# Side-chain changes in a minibinder against a DUF4332 domain-containing protein

The target, taken from a DUF4332 domain-containing protein, has the sequence: MNIKSIEGIGDVYAERLRDAGVRTTDDLLKKGGTAKGRAELVATTGLTENQILEWTNRADLHRIRGIGSEYADLLEFAGVDTVAELARRDAVNLYEKLKVVNEEKKKVRRQPSLEQVGKWIEQAMSLPRAVEY

The starting design, a helical minibinder of 80 residues, has the sequence: MSEEELRRRAQEVIDAAYALLRNEAPPPETAERVLRALMDMARRYPPLARELRYLADRVYYKYDALFSPRVIAEYRRFDQ

Computed backbone of the complex, before any changes:
């Protein structure tokens, strides 16, 4: 998935990331998944540790089957910023929060179903950790 | 205040917002101060308003149980 699919990454930031070898969300997860890798990205791109870590966590969410850009945006607005946090959420409570957020901010065209949310949580619980802190 | 000073303050608020968003149980006062700062800087520094508004929305919805009715009303006016 193109790195510009992440909200907050515009043309200037995307160019800096590309020059550092990051063109896709997969590239960002690989290079940004360790503290050392993030420090190297900070040094080469001039972006902040907080920005790099935030966007690396977004790239990590995309490992979950069925989570594209729109659903990742919605999850972040509902307060789910990491795979680890998703794994800890209650399916019914998260489903209701996503519904309220989307009714107000209209992030996705189709509300995720309770069944979809449950499947996302199950995947998040079983995925090996890709981002170190 | 100079444009350079406003830009620096807007960047500081952006960084504070990202740091806050990693905290699952922040002090309510901290979440309220960051939300207010995001809204204030979005108004005062248009070149970063898109990112500042984006982060204000994320902070508001993530920590909605922490906000006083006064801050909720401030956000709703800002979001209009």

The site on the target centres on Phe77, with acidic Glu54, Glu76 and Asp81 nearby. It extends to Asn50 and to a helix bearing Lys97, Val101, Glu104 and Lys105. All structures and outcomes here are computed, and none has been tested experimentally. Each candidate changes binder residues in the template, the best design so far, which is initially the starting design.

## 1. Positions 63 and 79

This candidate has histidine in place of Tyr63, which makes no lasting contact, and serine in place of Asp79, which forms a salt bridge with target Lys105. Per the model, binding moves downward relative to the template. Neither new residue engages the target. The lost bridge is the likelier cause, although binder Arg58 gains a hydrogen bond to the backbone of target Glu76.

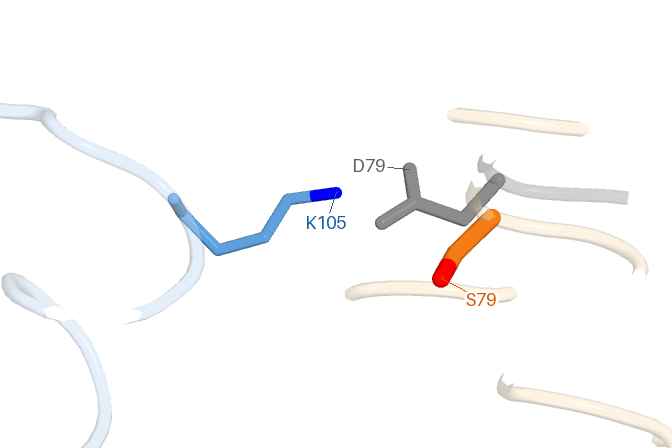
Serine (orange) in place of Asp79 (gray), with target Lys105 (blue). Only one of the repeated predictions is pictured each time, with dashes for its possible hydrogen bonds; only those that persist from model to model count as bonds in the text.

## 2. Positions 18 and 62

Arginine stands in place of Tyr18, which lies against target Asn50, Gln51 and Glu54, and serine in place of Lys62, which touches target Gly79 and pairs with Asp81 and Glu85. Predicted binding trails far behind the template's. No reliable bound arrangement emerges, so lost aromatic packing and lost charge pairing both remain possible causes.

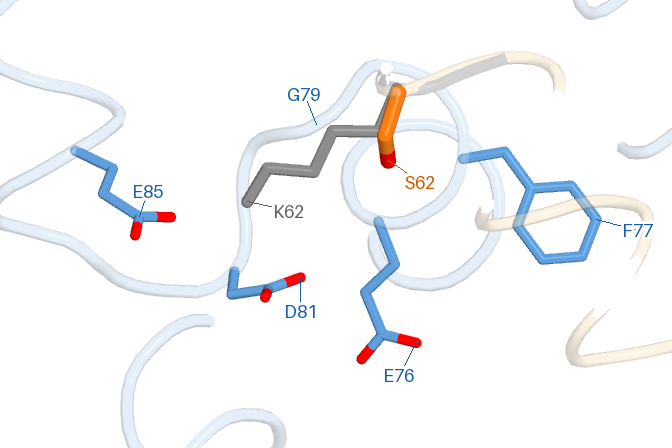
Serine in place of Lys62, with target Gly79, Asp81 and Glu85.

## 3. Positions 22 and 58

Lysine appears in place of both Arg22, which contacts target Asn50 and Leu53, and Arg58, which rests on target Phe77 and bridges to Glu54, Glu76 and Asp81. The computed binding outlook is strongly negative, and the binder's placement is uncertain. Since charge is conserved, arginine's broad, flat, hydrogen-bonding tip may be what is missed.

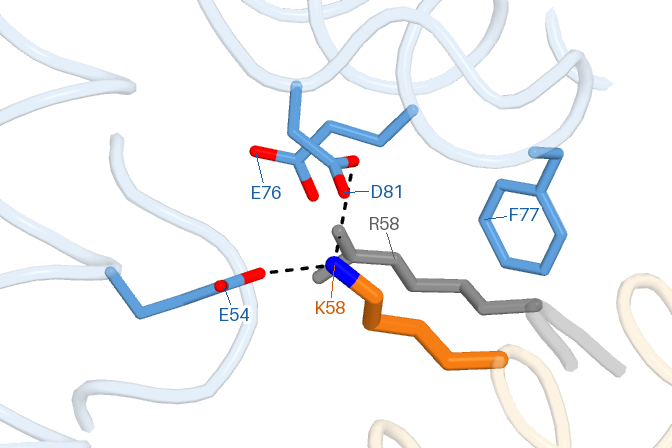
Lysine in place of Arg58, with target Glu54, Glu76, Phe77 and Asp81.

## 4. Positions 54, 58 and 61

The third helix receives isoleucine in place of Tyr54, asparagine in place of Arg58 and lysine in place of Tyr61. All the original residues touch target Phe77, and the tyrosines hydrogen-bond to target Glu76 and Glu104, respectively. If we introduce these changes, we expect much looser binding. The complex is poorly defined, plausibly because so much of the cover over Phe77 is altered at once.

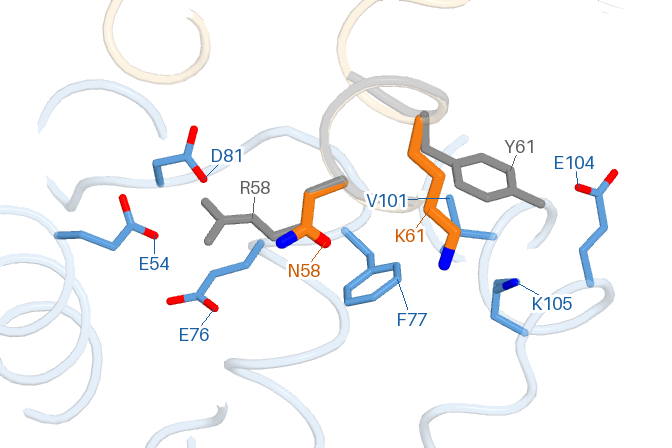
Lysine in place of Tyr61 and asparagine in place of Arg58, overlaid on the template's pose, with target Phe77, Asp81 and Glu104.

## 5. Positions 22 and 58

Leucine is set in place of Arg22, which hydrogen-bonds to target Asn50, and tyrosine in place of Arg58, which pairs with the target's acidic cluster. Modelled binding moves neither up nor down, and the template is kept. Leu22 lies against target Asn50 and Leu53, while Tyr58 touches target Phe77 and hydrogen-bonds to Glu54 and Asp81. In this setting, a flat, neutral hydrogen-bond donor apparently substitutes for arginine.

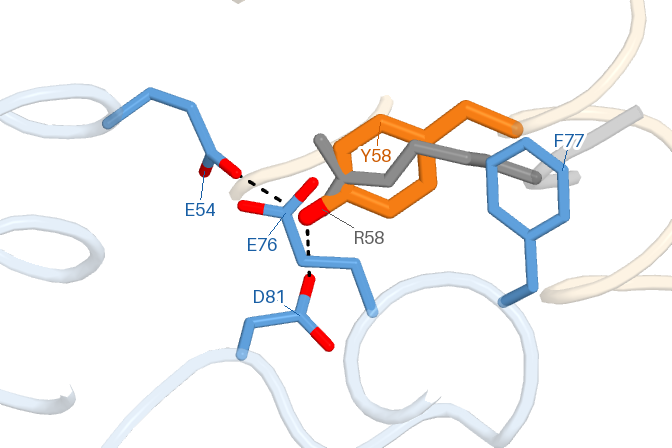
Tyrosine in place of Arg58, with target Glu54, Glu76, Phe77 and Asp81.

## 6. Positions 18 and 61

This candidate carries methionine in place of Tyr18, beside target Asn50, and arginine in place of Tyr61, which nestles among target Phe77, Val101, Glu104 and Lys105. Its predicted binding falls far short of the template's. No dependable complex is found, perhaps because flexible chains fill these spaces less well than rings.

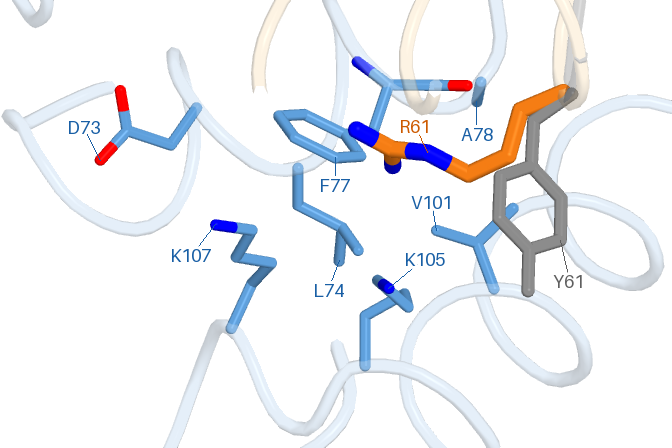
Arginine in place of Tyr61, overlaid on the template's pose, with target Phe77, Val101 and Lys105.

## 7. Positions 15, 18 and 61

Isoleucine goes in place of Asp15, which hydrogen-bonds to target Thr48 and Asn50. With it come phenylalanine in place of Tyr18, also against Asn50, and threonine in place of Tyr61, on the target's Lys97–Lys105 helix. The predicted outlook for binding is negative. Ile15 only leans on Thr48, Phe18 keeps its packing and adds target Trp55, and Thr61 reaches only target Phe77. The lost hydrogen bonds and helix contacts probably outweigh new contacts with target Gly10, Val12 and Tyr13.

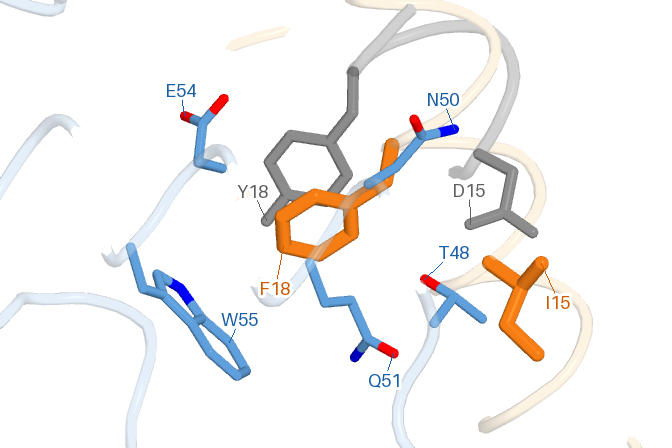
Phenylalanine in place of Tyr18 and isoleucine in place of Asp15, with target Thr48, Asn50 and Trp55.

## 8. Positions 23, 24 and 59

A loop takes arginine in place of both Asn23 and Glu24, and the third helix takes isoleucine in place of Val59. Only Glu24 engages the target, pairing with Arg88 while close to like-charged Glu85. With these changes we expect tighter binding, and the candidate becomes the template. Arg23 and Ile59 make no lasting contact. The repulsion from Glu85 disappears, but Arg24 now sits near positive target Arg88, so the contacts do not readily explain the gain.

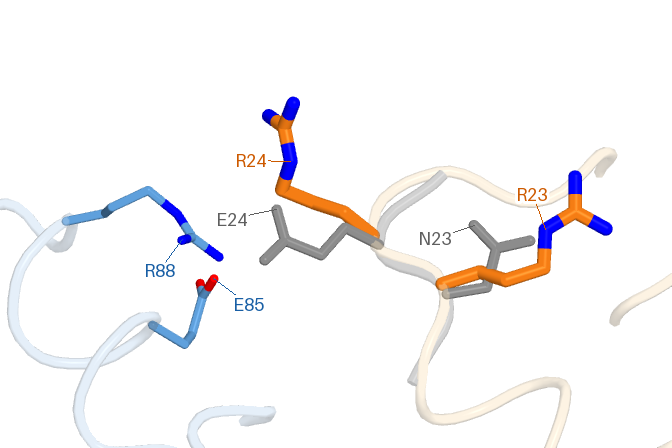
Arginine in place of Glu24 and Asn23, with target Glu85 and Arg88.

## 9. Positions 15, 46 and 61

The changes are asparagine in place of Asp15, now only grazing target Thr48 and Asn50, alanine in place of Pro46, which lacks a target partner, and aspartate in place of Tyr61, against target Val101 and Glu104. Per the model, binding moves sharply downward. The binder has no settled position, and a likely reason is that a short acid loses the ring's packing while repelling Glu104.

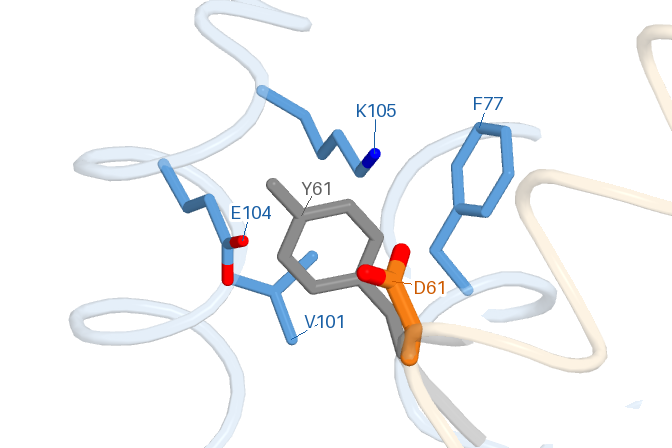
Aspartate in place of Tyr61, with target Phe77, Val101, Glu104 and Lys105.

## 10. Positions 54 and 70

Arginine stands in place of Tyr54, which contacts target Glu7, Glu76 and Phe77, and glutamate in place of Arg70, which has no regular target partner. Predicted binding surpasses the template's, and both changes are carried forward. Arg54 stays on Phe77 and forms salt bridges with target Asp73 and Glu76. These plausibly outweigh its closeness to target Arg58 and Lys107, though an indirect contribution from Glu70 cannot be excluded.

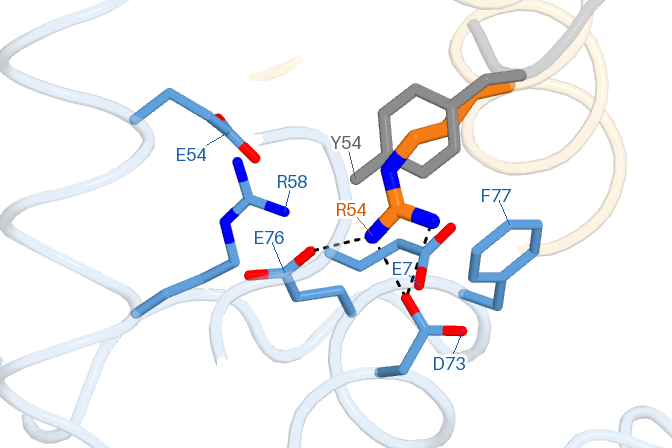
Arginine in place of Tyr54, with target Asp73, Glu76 and Phe77.

## 11. Positions 54 and 58

This candidate has isoleucine in place of Arg54, paired with target Asp73 and Glu76, and tyrosine in place of Arg58, paired with target Glu54 and Asp81. The modelled outlook is strongly negative, with no trustworthy bound structure. Tyr58 is tolerated in candidate 5, so suspicion falls on Ile54, or on removing both positive charges from an acidic surface.

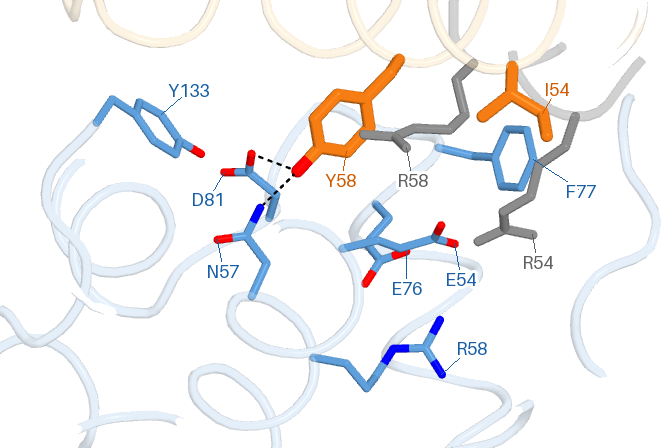
Tyrosine in place of Arg58 and isoleucine in place of Arg54, with target Glu54, Glu76, Phe77 and Asp81.

## 12. Positions 54 and 64

Proline goes in place of Arg54, the partner of target Asp73 and Glu76, and serine in place of Asp64, the partner of target Lys97. If we introduce both, we expect far looser binding. The salt bridges vanish, with Pro54 merely brushing target Phe77 and Ser64 hardly reaching Lys97. Proline, lacking a backbone amide hydrogen, may also distort the helix.

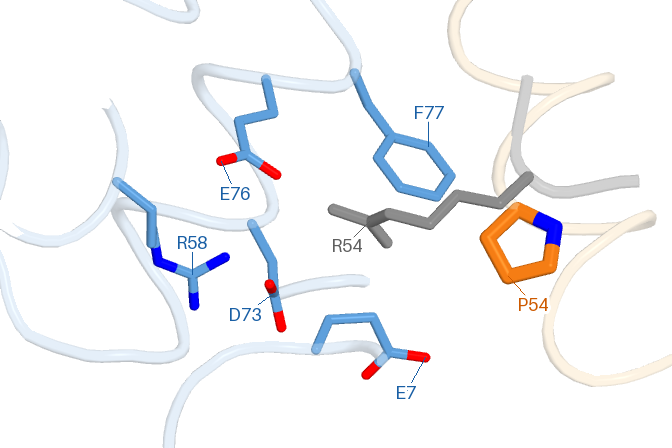
Proline in place of Arg54, with target Asp73, Glu76 and Phe77.

## 13. Positions 22 and 57

Glutamate appears in place of Arg22, hydrogen-bonded to target Asn50, and proline in place of Asp57, which touches target Phe77 and bridges to Lys105. Computed binding moves steeply downward. Glu22 loses touch with the target, and Pro57 retains only Phe77. Strain from proline within the third helix may compound the lost polar contacts.

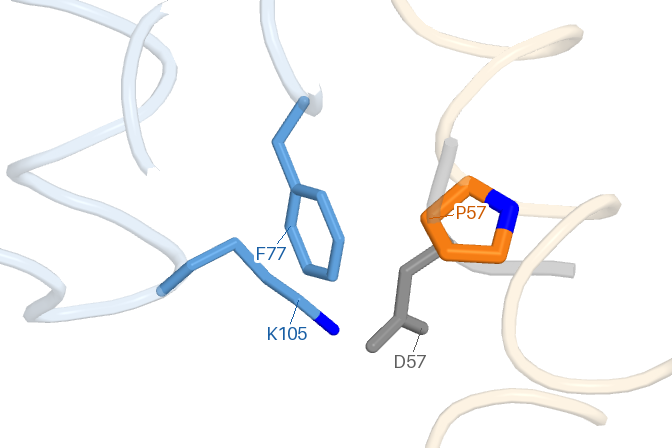
Proline in place of Asp57, with target Phe77 and Lys105.

## 14. Positions 15 and 57

Asparagine is set in place of Asp15, which in this template hydrogen-bonds to target Asn50, and alanine in place of Asp57, against target Phe77 and Lys105. Predicted binding exceeds the template's, and this candidate takes over that role. Asn15 preserves the hydrogen bond, while Ala57 keeps Phe77 but gives up the bridge to Lys105. No new contact explains the gain, though a small, helix-favouring, nonpolar residue may suit the ring better than a carboxylate does.

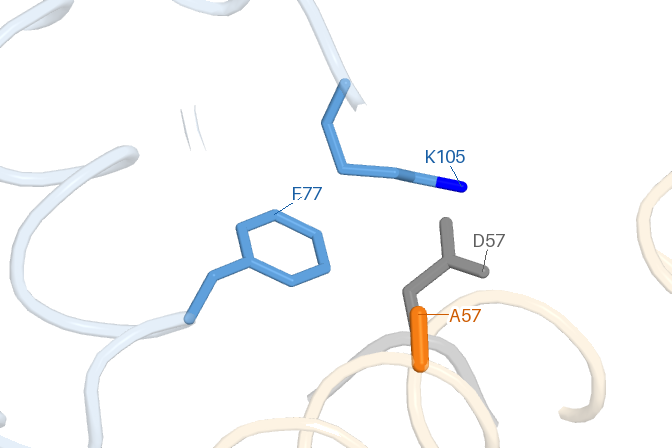
Alanine in place of Asp57, with target Phe77 and Lys105.

## 15. Positions 62 and 79

The changes are threonine in place of Lys62, now touching only target Gly79, and serine in place of Asp79, paired with target Lys105. The predicted outlook is strongly negative. Thr62 still meets target Gly79, but Ser79 loses the bridge. Elsewhere, binder Arg24 gains target Glu85 and binder Tyr18 leaves target Glu54. Together with candidate 1, this suggests that the Lys105 bridge matters, although neither isolates it.

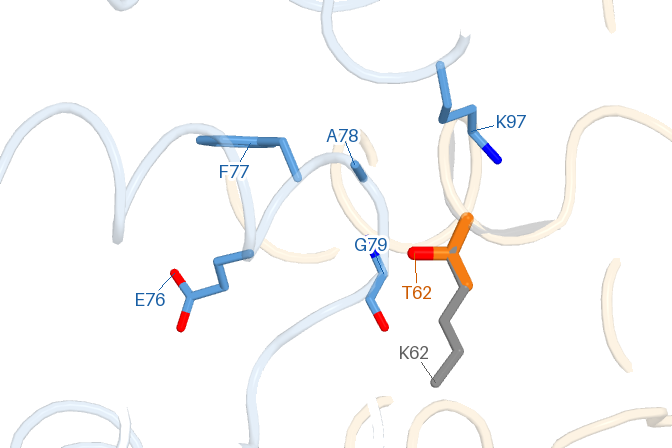
Threonine in place of Lys62, with target Phe77, Ala78 and Gly79.

## 16. Positions 18 and 54

Isoleucine stands in place of Tyr18, against target Asn50 and Glu54, and asparagine in place of Arg54, bridged to target Asp73 and Glu76. With both introduced, we expect much weaker binding. Ile18 keeps only Asn50, and Asn54 just skims target Phe77. Both seem too short to reach all their former partners, and asparagine offers the acids no charge.

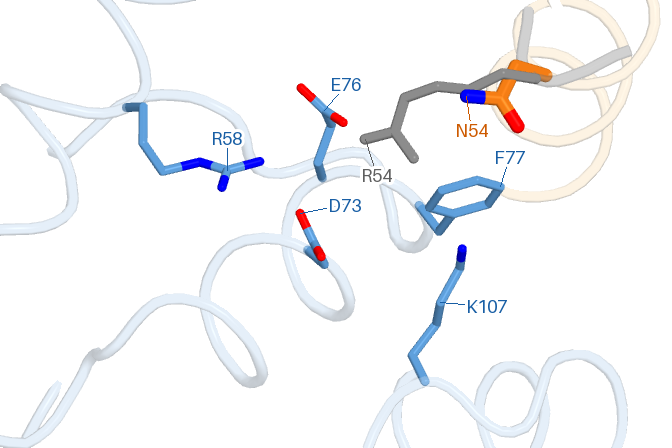
Asparagine in place of Arg54, with target Asp73, Glu76 and Phe77.

## 17. Positions 15 and 58

Tyrosine goes in place of both Asn15, hydrogen-bonded to target Asn50, and Arg58, paired with target Glu54, Glu76 and Asp81. Per the model, binding drops sharply, and the binder cannot be placed reliably. Given candidate 5, either the bulk at position 15 is probably at fault or Tyr58 suits this template less well.

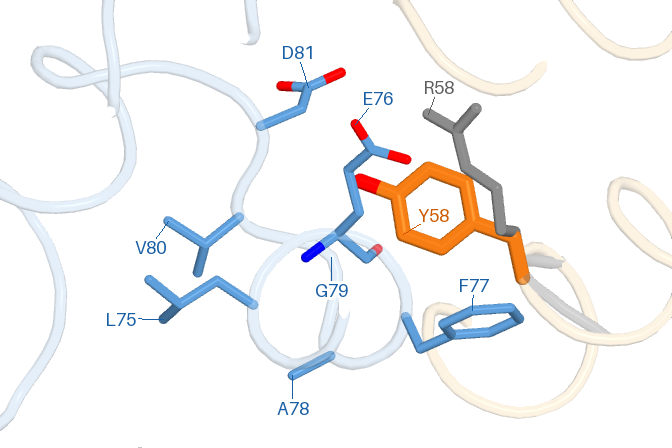
Tyrosine in place of Arg58, overlaid on the template's pose, with target Glu76, Phe77 and Asp81.

## 18. Positions 61 and 79

This candidate carries arginine in place of Tyr61, against target Val101, Glu104 and Lys105, and tyrosine in place of Asp79, bridged to that same lysine. Its computed binding lags far behind the template's, and the bound geometry is unresolved. Adding a positive charge and removing a negative one probably disfavours this lysine-bearing helix of the target.

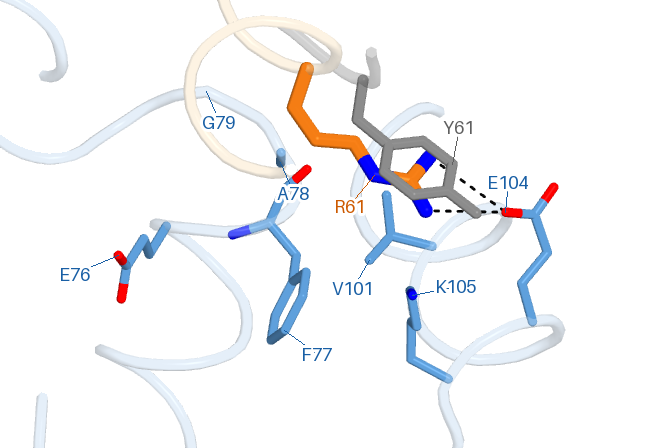
Arginine in place of Tyr61, with target Val101, Glu104 and Lys105.

## 19. Positions 18 and 64

Glutamine appears in place of Tyr18, which rests on target Asn50 and Glu54, and glutamate in place of Asp64, which pairs with target Lys97. The modelled outlook for binding is strongly negative. Glu64 preserves the salt bridge, whereas Gln18 retains only Asn50, making the missing ring the likelier cause.

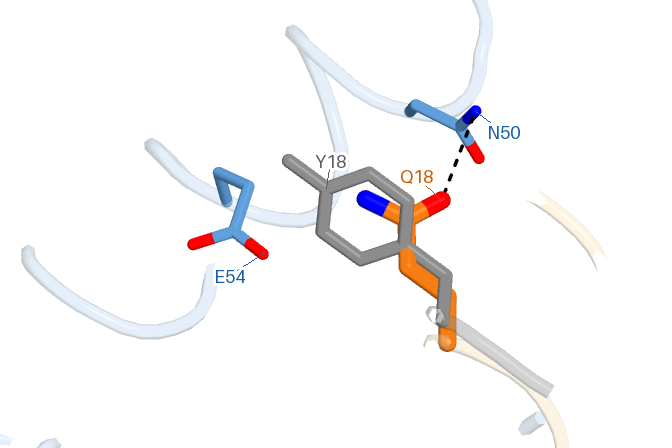
Glutamine in place of Tyr18, with target Asn50 and Glu54.

## The final design and what the predictions favour

The best design is candidate 14, which inherits the changes of candidates 8 and 10: MSEEELRRRAQEVINAAYALLRRRAPPPETAERVLRALMDMARRYPPLARELRRLAARIYYKYDALFSPEVIAEYRRFDQ

It differs from the start by Asn15, Arg23, Arg24, Arg54, Ala57, Ile59 and Glu70. Its predicted binding is far better, and its interface is modelled with confidence.

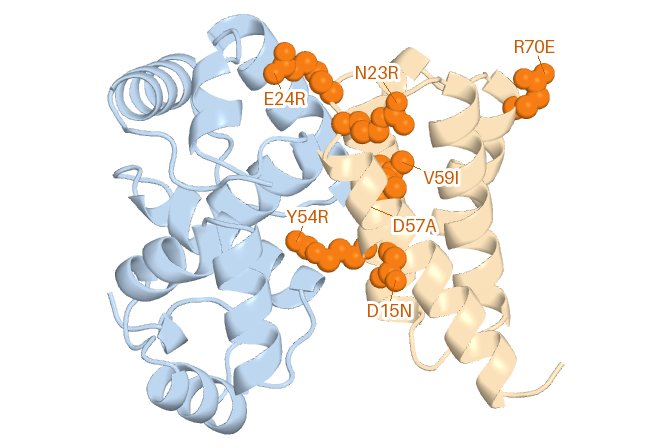
The final complex, with the target in pale blue, the binder in pale orange and the side chains that differ from the start as orange spheres.

The predictions favour a binder whose third helix covers target Phe77 and matches the surrounding acids. Arginine does both at positions 54 and 58, with tyrosine at 58 tolerated in one setting only, and alanine fits between them at 57. On the flanks, they favour Tyr61 against target Val101, Glu104 and Lys105, and an aromatic ring at 18 against target Asn50 and Glu54. A small hydrogen-bonding residue at 15 and acids at 64 and 79, facing target Lys97 and Lys105, complete the pattern.

The predictions disfavour proline in the third helix, short uncharged residues at 54, lysine or asparagine at 58, charged or small residues at 61, and loss of the ring at 18 or the acid at 79. Because every candidate combines changes, each of these preferences remains an inference.